A binder at this site must satisfy greasy and charged groups that lie side by side. The target, a WYL domain-containing protein from Spirosoma, offers strands and loops where aromatic and aliphatic side chains mix with acids, arginines and backbone polar groups. Covering a hydrophobic surface is generally favorable, but a polar group that loses its water needs a new partner.

Target sequence: MNTTQPDSVWSIIDSAITTQRVIQIKQNKSWRTLEPYQFGFPKEGRKQLTIYGYYLDIVPDADTPSRWQLVELENVEEIELTNYWFQPRADYTGQTDLMQTIFCQLTAQKKRRKKRLNKPDIIPYSPN

The binder is a nanobody of 118 residues, starting from: EVQLQASGGGLVQPGGSLRLSCAASGIISSIFSMSWYRQAPGKQREVVATINIFDKTSYQDSVEGRFTISRDMAKNTVYLQMNSLKPEDTAVYFCNAFVPDEGDKYYWGQGTQVTVSS

Predicted starting complex, target first:
């Protein structure tokens, strides 16, 4: 079942951050896949519900030099909680310099992990 | 670790169609998403379409509704079906595979030329 009601969006994001699961969001007719880390209102710009997260399906370029992104939750058409789990990125320190009000956030890693796998539940691409 | 081979480019009239293919080999079980990029003369390389392991797709605004990205899991191949081609679609097209692990790795195929002219 596919729903885009506000309380459904909030519940999915909260669950994803709490359980460290990858989400997929459709906005402007395009899907985006990300690891969500913080959910709340940003310090600058409009007071719009926003995810601070890590994009998984783009290559950084001059216009988007980092996979760390603020994703405004305006006009969300669809949102899905995936069965893929993630571990916090080594460069996530719990930084809150972009978020003013945080409703849910992922706890920062204590130290850099040496053998942590980033995709323990990712289903392998195996077309054979 | 991942090799990509792109093919299917060519010369076509405006309004015509082409289908690009990108075959992946090597350690392909780690691929999270595959994308088509294009680069026109004098322009920066830009993303055209992306498909991930959940079959979710995204498109550049200028190609949405005309281009379709898909995959054939049995052949380890991603396709870009390009319909209603316009002269502004003329570019070298590249495929890309993204592998999220320590250091996030990107693999690029060779370009294939697409030319749309009267």

Each chain is numbered sequentially, without an antibody numbering scheme. All structures and outcomes here are computed predictions, not measurements.

In the starting model, the binder's CDR2 meets the target around W31, E80 and T82, CDR3 meets target L56, R67 and R89, and CDR1 reaches target T33, L56 and Y125. Each design is made from and compared with the parent, the best design up to that point.

## Design 1

After I to T at position 28, F to L at position 98 and Y to D at position 106, predicted affinity is about the same. Binder residue 28 leaves target Y125, and residue 98 trades target L56 and R67 for D57. Binder Y106 lies against target V59, P60 and R67 and hydrogen-bonds to R67, whereas the aspartate only grazes V59. The pose shifts, and the contacts do not explain why these losses cost so little. The starting design remains the parent.

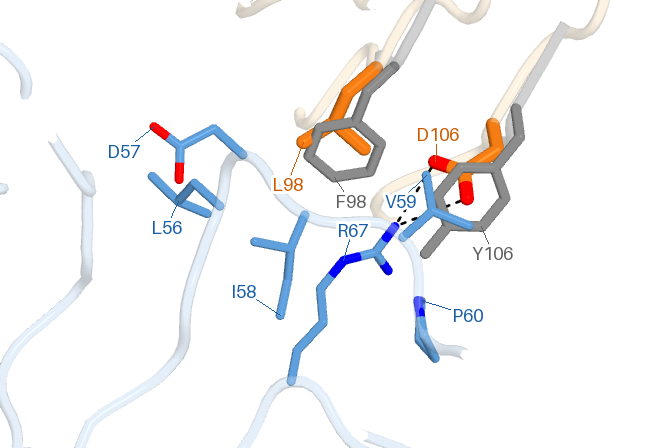
F to L at position 98 and Y to D at position 106, with old side chains gray, new ones orange, and target residues, including L56, V59 and R67, blue. The close-ups each come from a single predicted structure, whose polar contacts are dashed; the text follows the consensus of the predictions, so the two can differ.

## Design 2

With I to S at position 53, Y to S at position 59 and F to Y at position 98, the binder is predicted to match the parent. Binder residue 53 swaps target Y84 and Y125 for P127. Residue 59 keeps its hydrogen bond to target S30, plausibly because it uses the backbone, and binder Y98 still covers target L56 and R67. None of the mutations is kept.

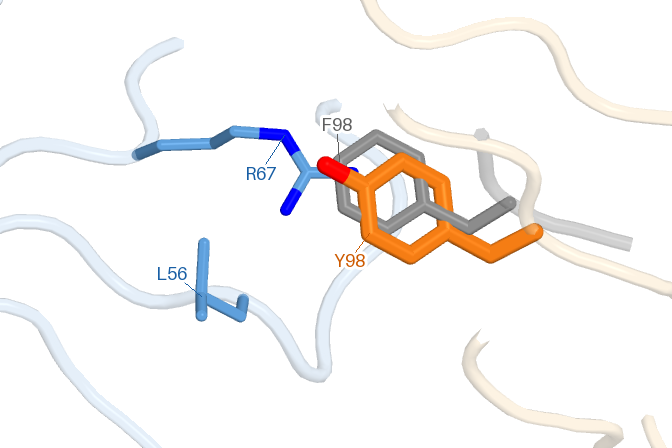
F to Y at position 98, beside target L56 and R67.

## Design 3

Together, I to T at position 28, F to L at position 54 and Y to W at position 106 compromise predicted affinity. In the parent, binder F54 rests against target Q24, T82 and Y84. The variant cannot be placed reliably, so its contacts are unknown. Since design 1 tolerates the same threonine, suspicion falls on the lost ring at 54 or the larger one at 106.

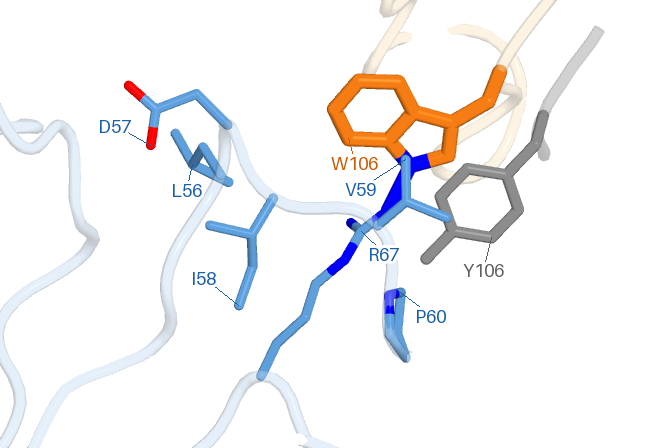
Y to W at position 106, near target V59, P60 and R67.

## Design 4

For modelled binding, F to V at position 32 is harmful. The parent's CDR1 ring sits against target T33 and L56. The variant has no dependable pose, but valine is short and branches close to the backbone, so it may fail to reach that surface.

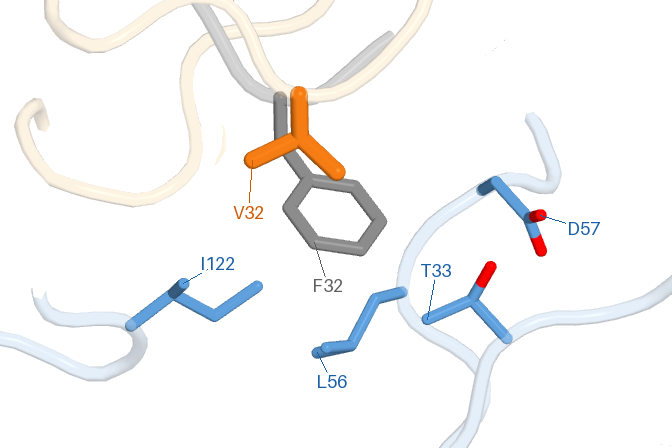
F to V at position 32, with target T33, L56, D57 and I122.

## Design 5

Relative to the parent, S to H at position 30 gives an equivalent predicted binder. This CDR1 serine has no steady target contact, so there may be little to lose. The variant's placement is uncertain, leaving the histidine's role unknown, and the parent stays.

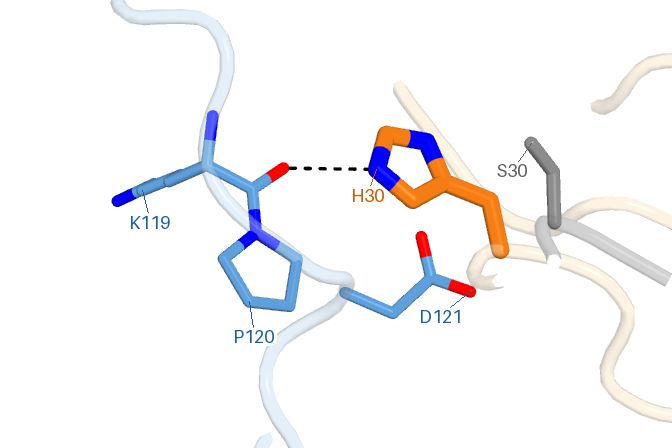
S to H at position 30, with target K119, P120 and D121.

## Design 6

Once S to E at position 29 is introduced, the predicted interaction persists at about the same strength. The serine touches target P124, while the glutamate finds no lasting partner. Binder N52 gains a hydrogen bond to target Q24, and binder R71 and M73 lose target Y125 and P127, respectively. These changes may offset each other, and the mutation is not kept.

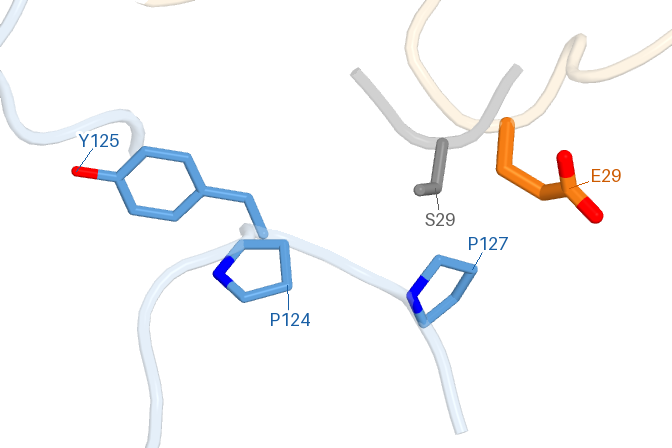
S to E at position 29, near target P124, Y125 and P127.

## Design 7

After I to V at position 28, computed affinity is essentially unchanged. The shorter side chain loses target Y125 and the pose shifts, bringing binder P100 against target Y84 while binder R71 and M73 again release target Y125 and P127. These contacts with the target's tail seem dispensable. The parent is retained.

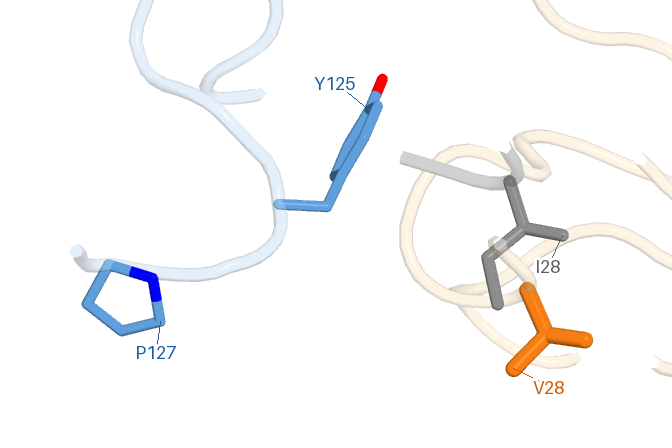
I to V at position 28, with target Y125 and P127.

## Design 8

With F to L at position 98, D to T at position 101 and Y to D at position 106, the binder is expected to match the parent, which stays. In CDR3, L98 holds target L56 and exchanges R67 for D57. Either residue at 101 only brushes target R89, and binder D106 merely skims target V59. In the shifted pose, binder P100 meets target L56 and binder D104 meets target R67, perhaps compensating for the missing rings.

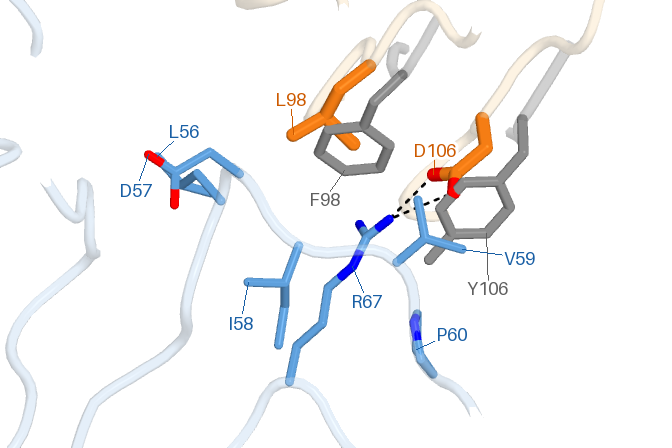
F to L at position 98 and Y to D at position 106, near target L56, D57, V59 and R67.

## Design 9

The combination of S to R at position 33, F to I at position 54 and P to R at position 100 lowers predicted affinity. No trustworthy pose emerges. In the parent, binder S33 lies near target L56 and D57, and binder P100 near target R89. Arginines could bring crowding at the former site and repulsion at the latter, while isoleucine removes the ring beside target Y84. Any of these could be responsible.

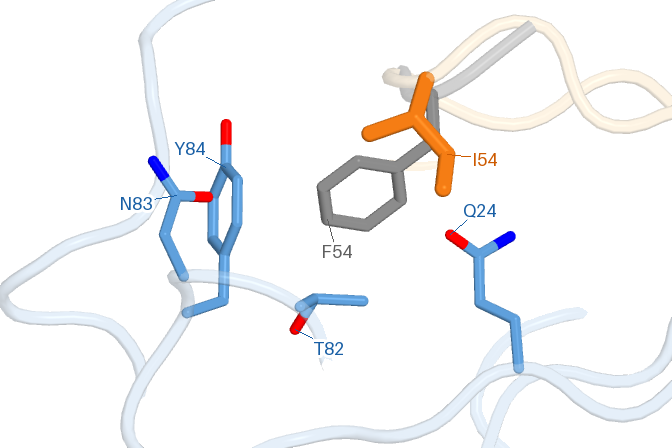
F to I at position 54, laid onto the parent's pose, with target Q24, T82, N83 and Y84.

## Design 10

For binding to the target, F to P at position 54 is predicted to be harmful. The variant's contacts are unresolved. Proline removes the ring that covers target Q24, T82 and Y84 and also restricts the backbone, so lost packing and a distorted CDR2 are both plausible causes.

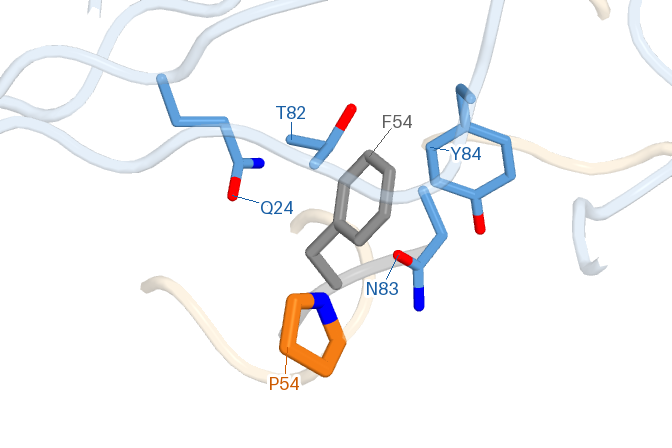
F to P at position 54, beside target Q24, T82, N83 and Y84.

## Design 11

Relative to the parent, I to E at position 28, P to Y at position 100 and D to Y at position 104 make a poorer predicted binder. The parent's D104 hydrogen-bonds to target Y54 and forms a salt bridge with target R89. Tyrosine cannot supply that charge, a reasonable suspect, although the uncertain pose and accompanying mutations prevent a firm assignment.

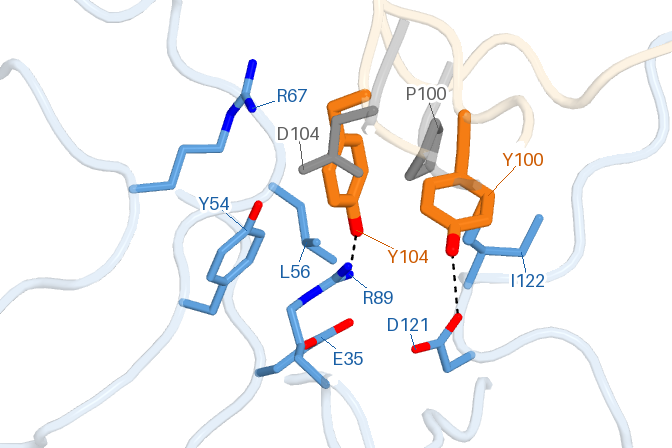
D to Y at position 104 and P to Y at position 100, near target Y54, L56, R67 and R89.

## Design 12

Once S to N at position 33, D to E at position 104 and Y to H at position 106 are introduced, the modelled interaction weakens. No settled structure shows why. Glutamate keeps the charge but is longer, possibly misaligning it with target Y54 and R89. Histidine may cover target V59 and P60 less well, and asparagine adds bulk near target D57.

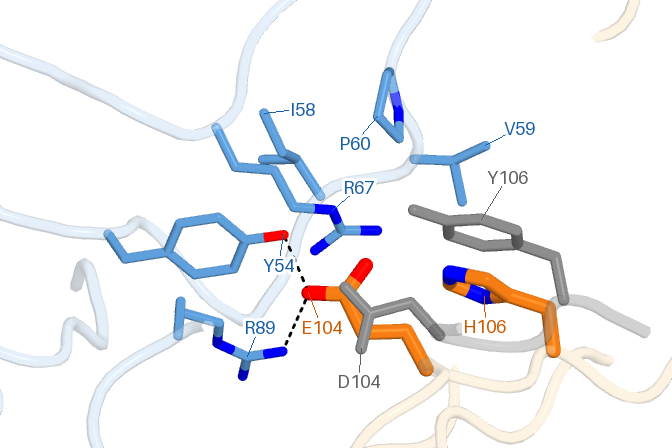
D to E at position 104 and Y to H at position 106, with target Y54, V59, R67 and R89.

## Design 13

After F to T at position 32, predicted affinity is lower. The pose is again unreliable. Threonine has roughly the shape of the valine in design 4 but is more polar, so their shared outcome suggests that short, beta-branched side chains cannot replace the ring's packing against target T33 and L56.

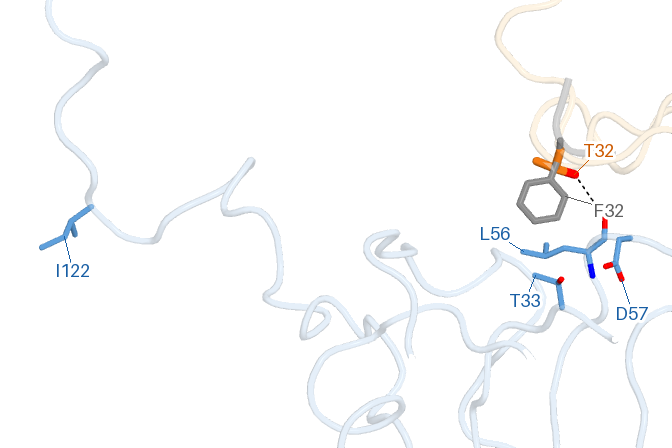
F to T at position 32, near target T33, L56, D57 and I122.

## Design 14

With F to Y at position 54, K to F at position 56 and S to D at position 58, the binder is predicted to underperform the parent. The parent's K56 lies along target Q24 and W31 and pairs with target E80, while its S58 touches target S30. Phenylalanine cannot preserve the salt bridge, but without a credible pose the effects of these CDR2 mutations remain entangled.

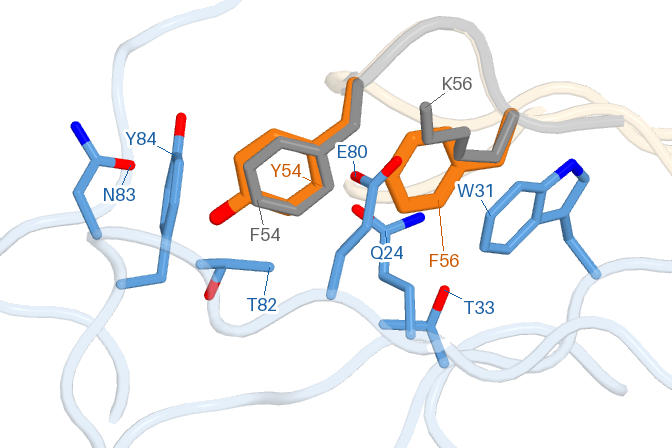
F to Y at position 54 and K to F at position 56, laid onto the parent's pose, with target W31, E80, T82 and Y84.

## Design 15

Together, I to L at position 31, N to H at position 52 and Y to D at position 106 boost predicted affinity. Binder H52 retains the asparagine's hydrogen bond to target T33, adds one to D57, and nestles against W31 and D57. Its polar ring seems suited to this mixed surface. Binder D106 now forms a salt bridge with target R67, while residue 31 has no steady contact before or after.

The pose shifts, adding hydrogen bonds from the binder's I53 backbone to target Q24 and from binder S58 to the target's W31 backbone. D106 brings no net gain in designs 1 and 8, so its salt bridge may depend on this pose, and no mutation can take sole credit. All three carry forward in the new parent.

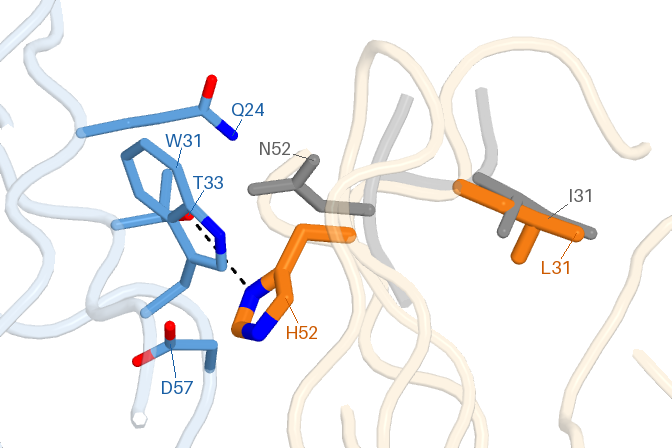
N to H at position 52 and I to L at position 31, with target Q24, W31, T33 and D57.

## Design 16

For predicted binding, S to I at position 30, K to L at position 56 and P to E at position 100 are severely harmful. The complex cannot be modelled with confidence. In the parent, binder S30 has no steady partner and P100 only grazes target L56 and R89, whereas K56 engages target W31 and E80. As in design 14, losing the lysine's salt bridge is a likely contributor, though replacing proline could also loosen CDR3.

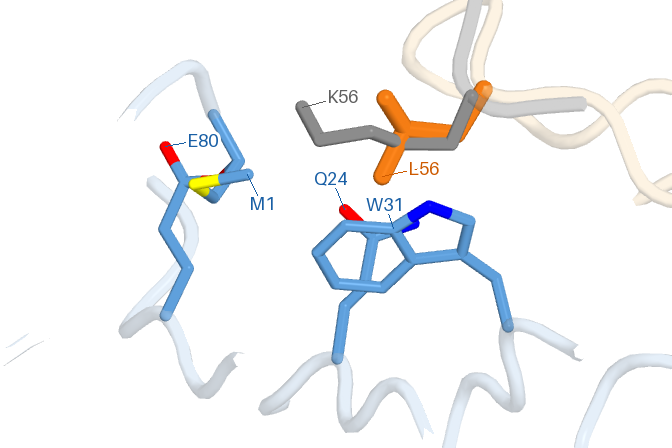
K to L at position 56, near target Q24, W31 and E80.

## Design 17

Relative to the parent, F to Y at position 54 makes a far better predicted binder. The parent's phenylalanine contacts target T82. Tyrosine covers both T82 and Y84 and hydrogen-bonds to the target's N83 backbone, suggesting that its hydroxyl anchors the ring. Elsewhere, binder F32 regains target T33, while binder H52 loses its hydrogen bond to that residue.

The same mutation appears in design 14, where its companions or the different parent may mask its value. Here it stands alone, and this design becomes the parent.

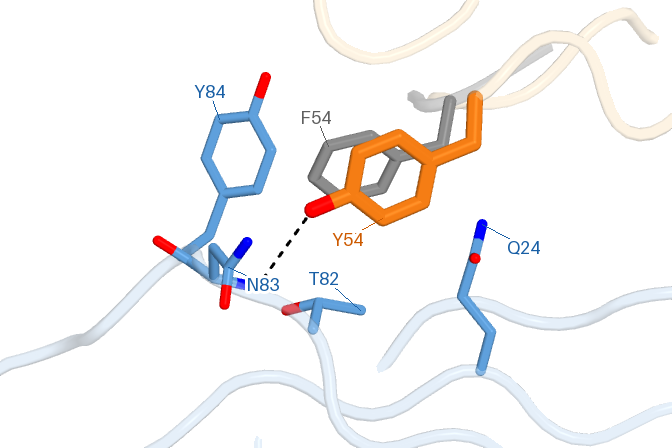
F to Y at position 54, beside target Q24, T82, N83 and Y84.

## Design 18

Once F to L at position 32, S to A at position 33 and N to F at position 96 are introduced, the predicted interaction strengthens. Binder L32 gives up target T33 and L56, keeps Y84 and gains Y125. Leucine reaches farther than valine or threonine, which may explain why it is accommodated, although the parent also differs.

Binder A33 settles against target D57 and binder F96 against target V59, where their polar predecessors make only glancing contact. Binder H52 switches its hydrogen bond from target D57 to T33. Closer packing plausibly explains the gain, but the mutations are not tested separately. All three are kept.

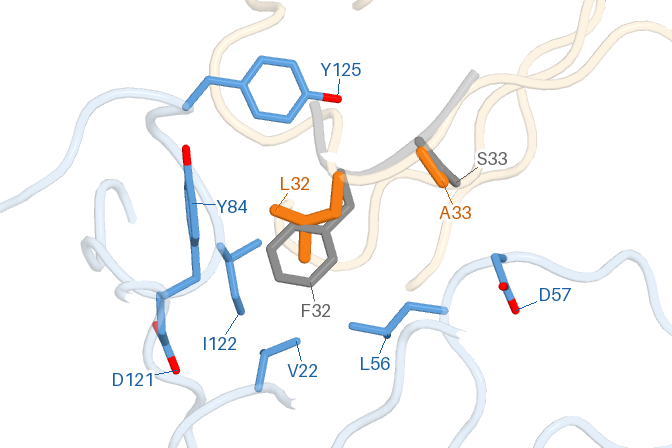
F to L at position 32 and S to A at position 33, with the parent laid onto the new pose, near target L56, D57, Y84 and Y125.

## What the target wants

Design 18 is the best overall, with a confidently modelled interface and far better predicted binding than the start. It combines the mutations of designs 15, 17 and 18.

Final sequence: EVQLQASGGGLVQPGGSLRLSCAASGIISSLLAMSWYRQAPGKQREVVATIHIYDKTSYQDSVEGRFTISRDMAKNTVYLQMNSLKPEDTAVYFCFAFVPDEGDKDYWGQGTQVTVSS

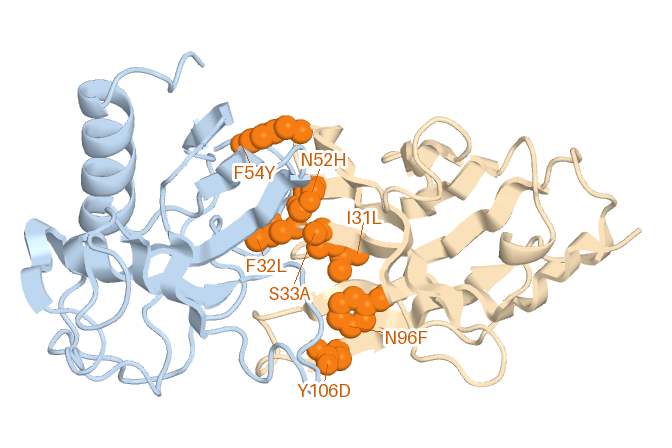
The whole final complex, with the target pale blue, the binder pale orange and side chains that differ from the start as orange spheres.

The predictions favor a CDR2 that combines packing with polar pairing. The clearest evidence is for tyrosine at binder position 54, against target T82 and bonded to the N83 backbone. Combined mutations also support histidine at 52, among target W31, T33 and D57, and lysine at 56, opposite target E80.

In CDR3, the favored model pairs binder D104 and D106 with target R89 and R67, respectively, while binder F96 and F98 cover target V59 and L56. In CDR1, position 32 appears to need a hydrophobic side chain with the reach of leucine or phenylalanine, and position 33 a small one. Binder positions 28 to 30 tolerate the single mutations tried.

The predictions argue directly against valine or threonine at binder position 32 and proline at 54. Less certainly, because the evidence comes from combinations, they discourage aliphatic replacements at 54, larger residues at 33, and giving up the binder's K56, P100 or D104.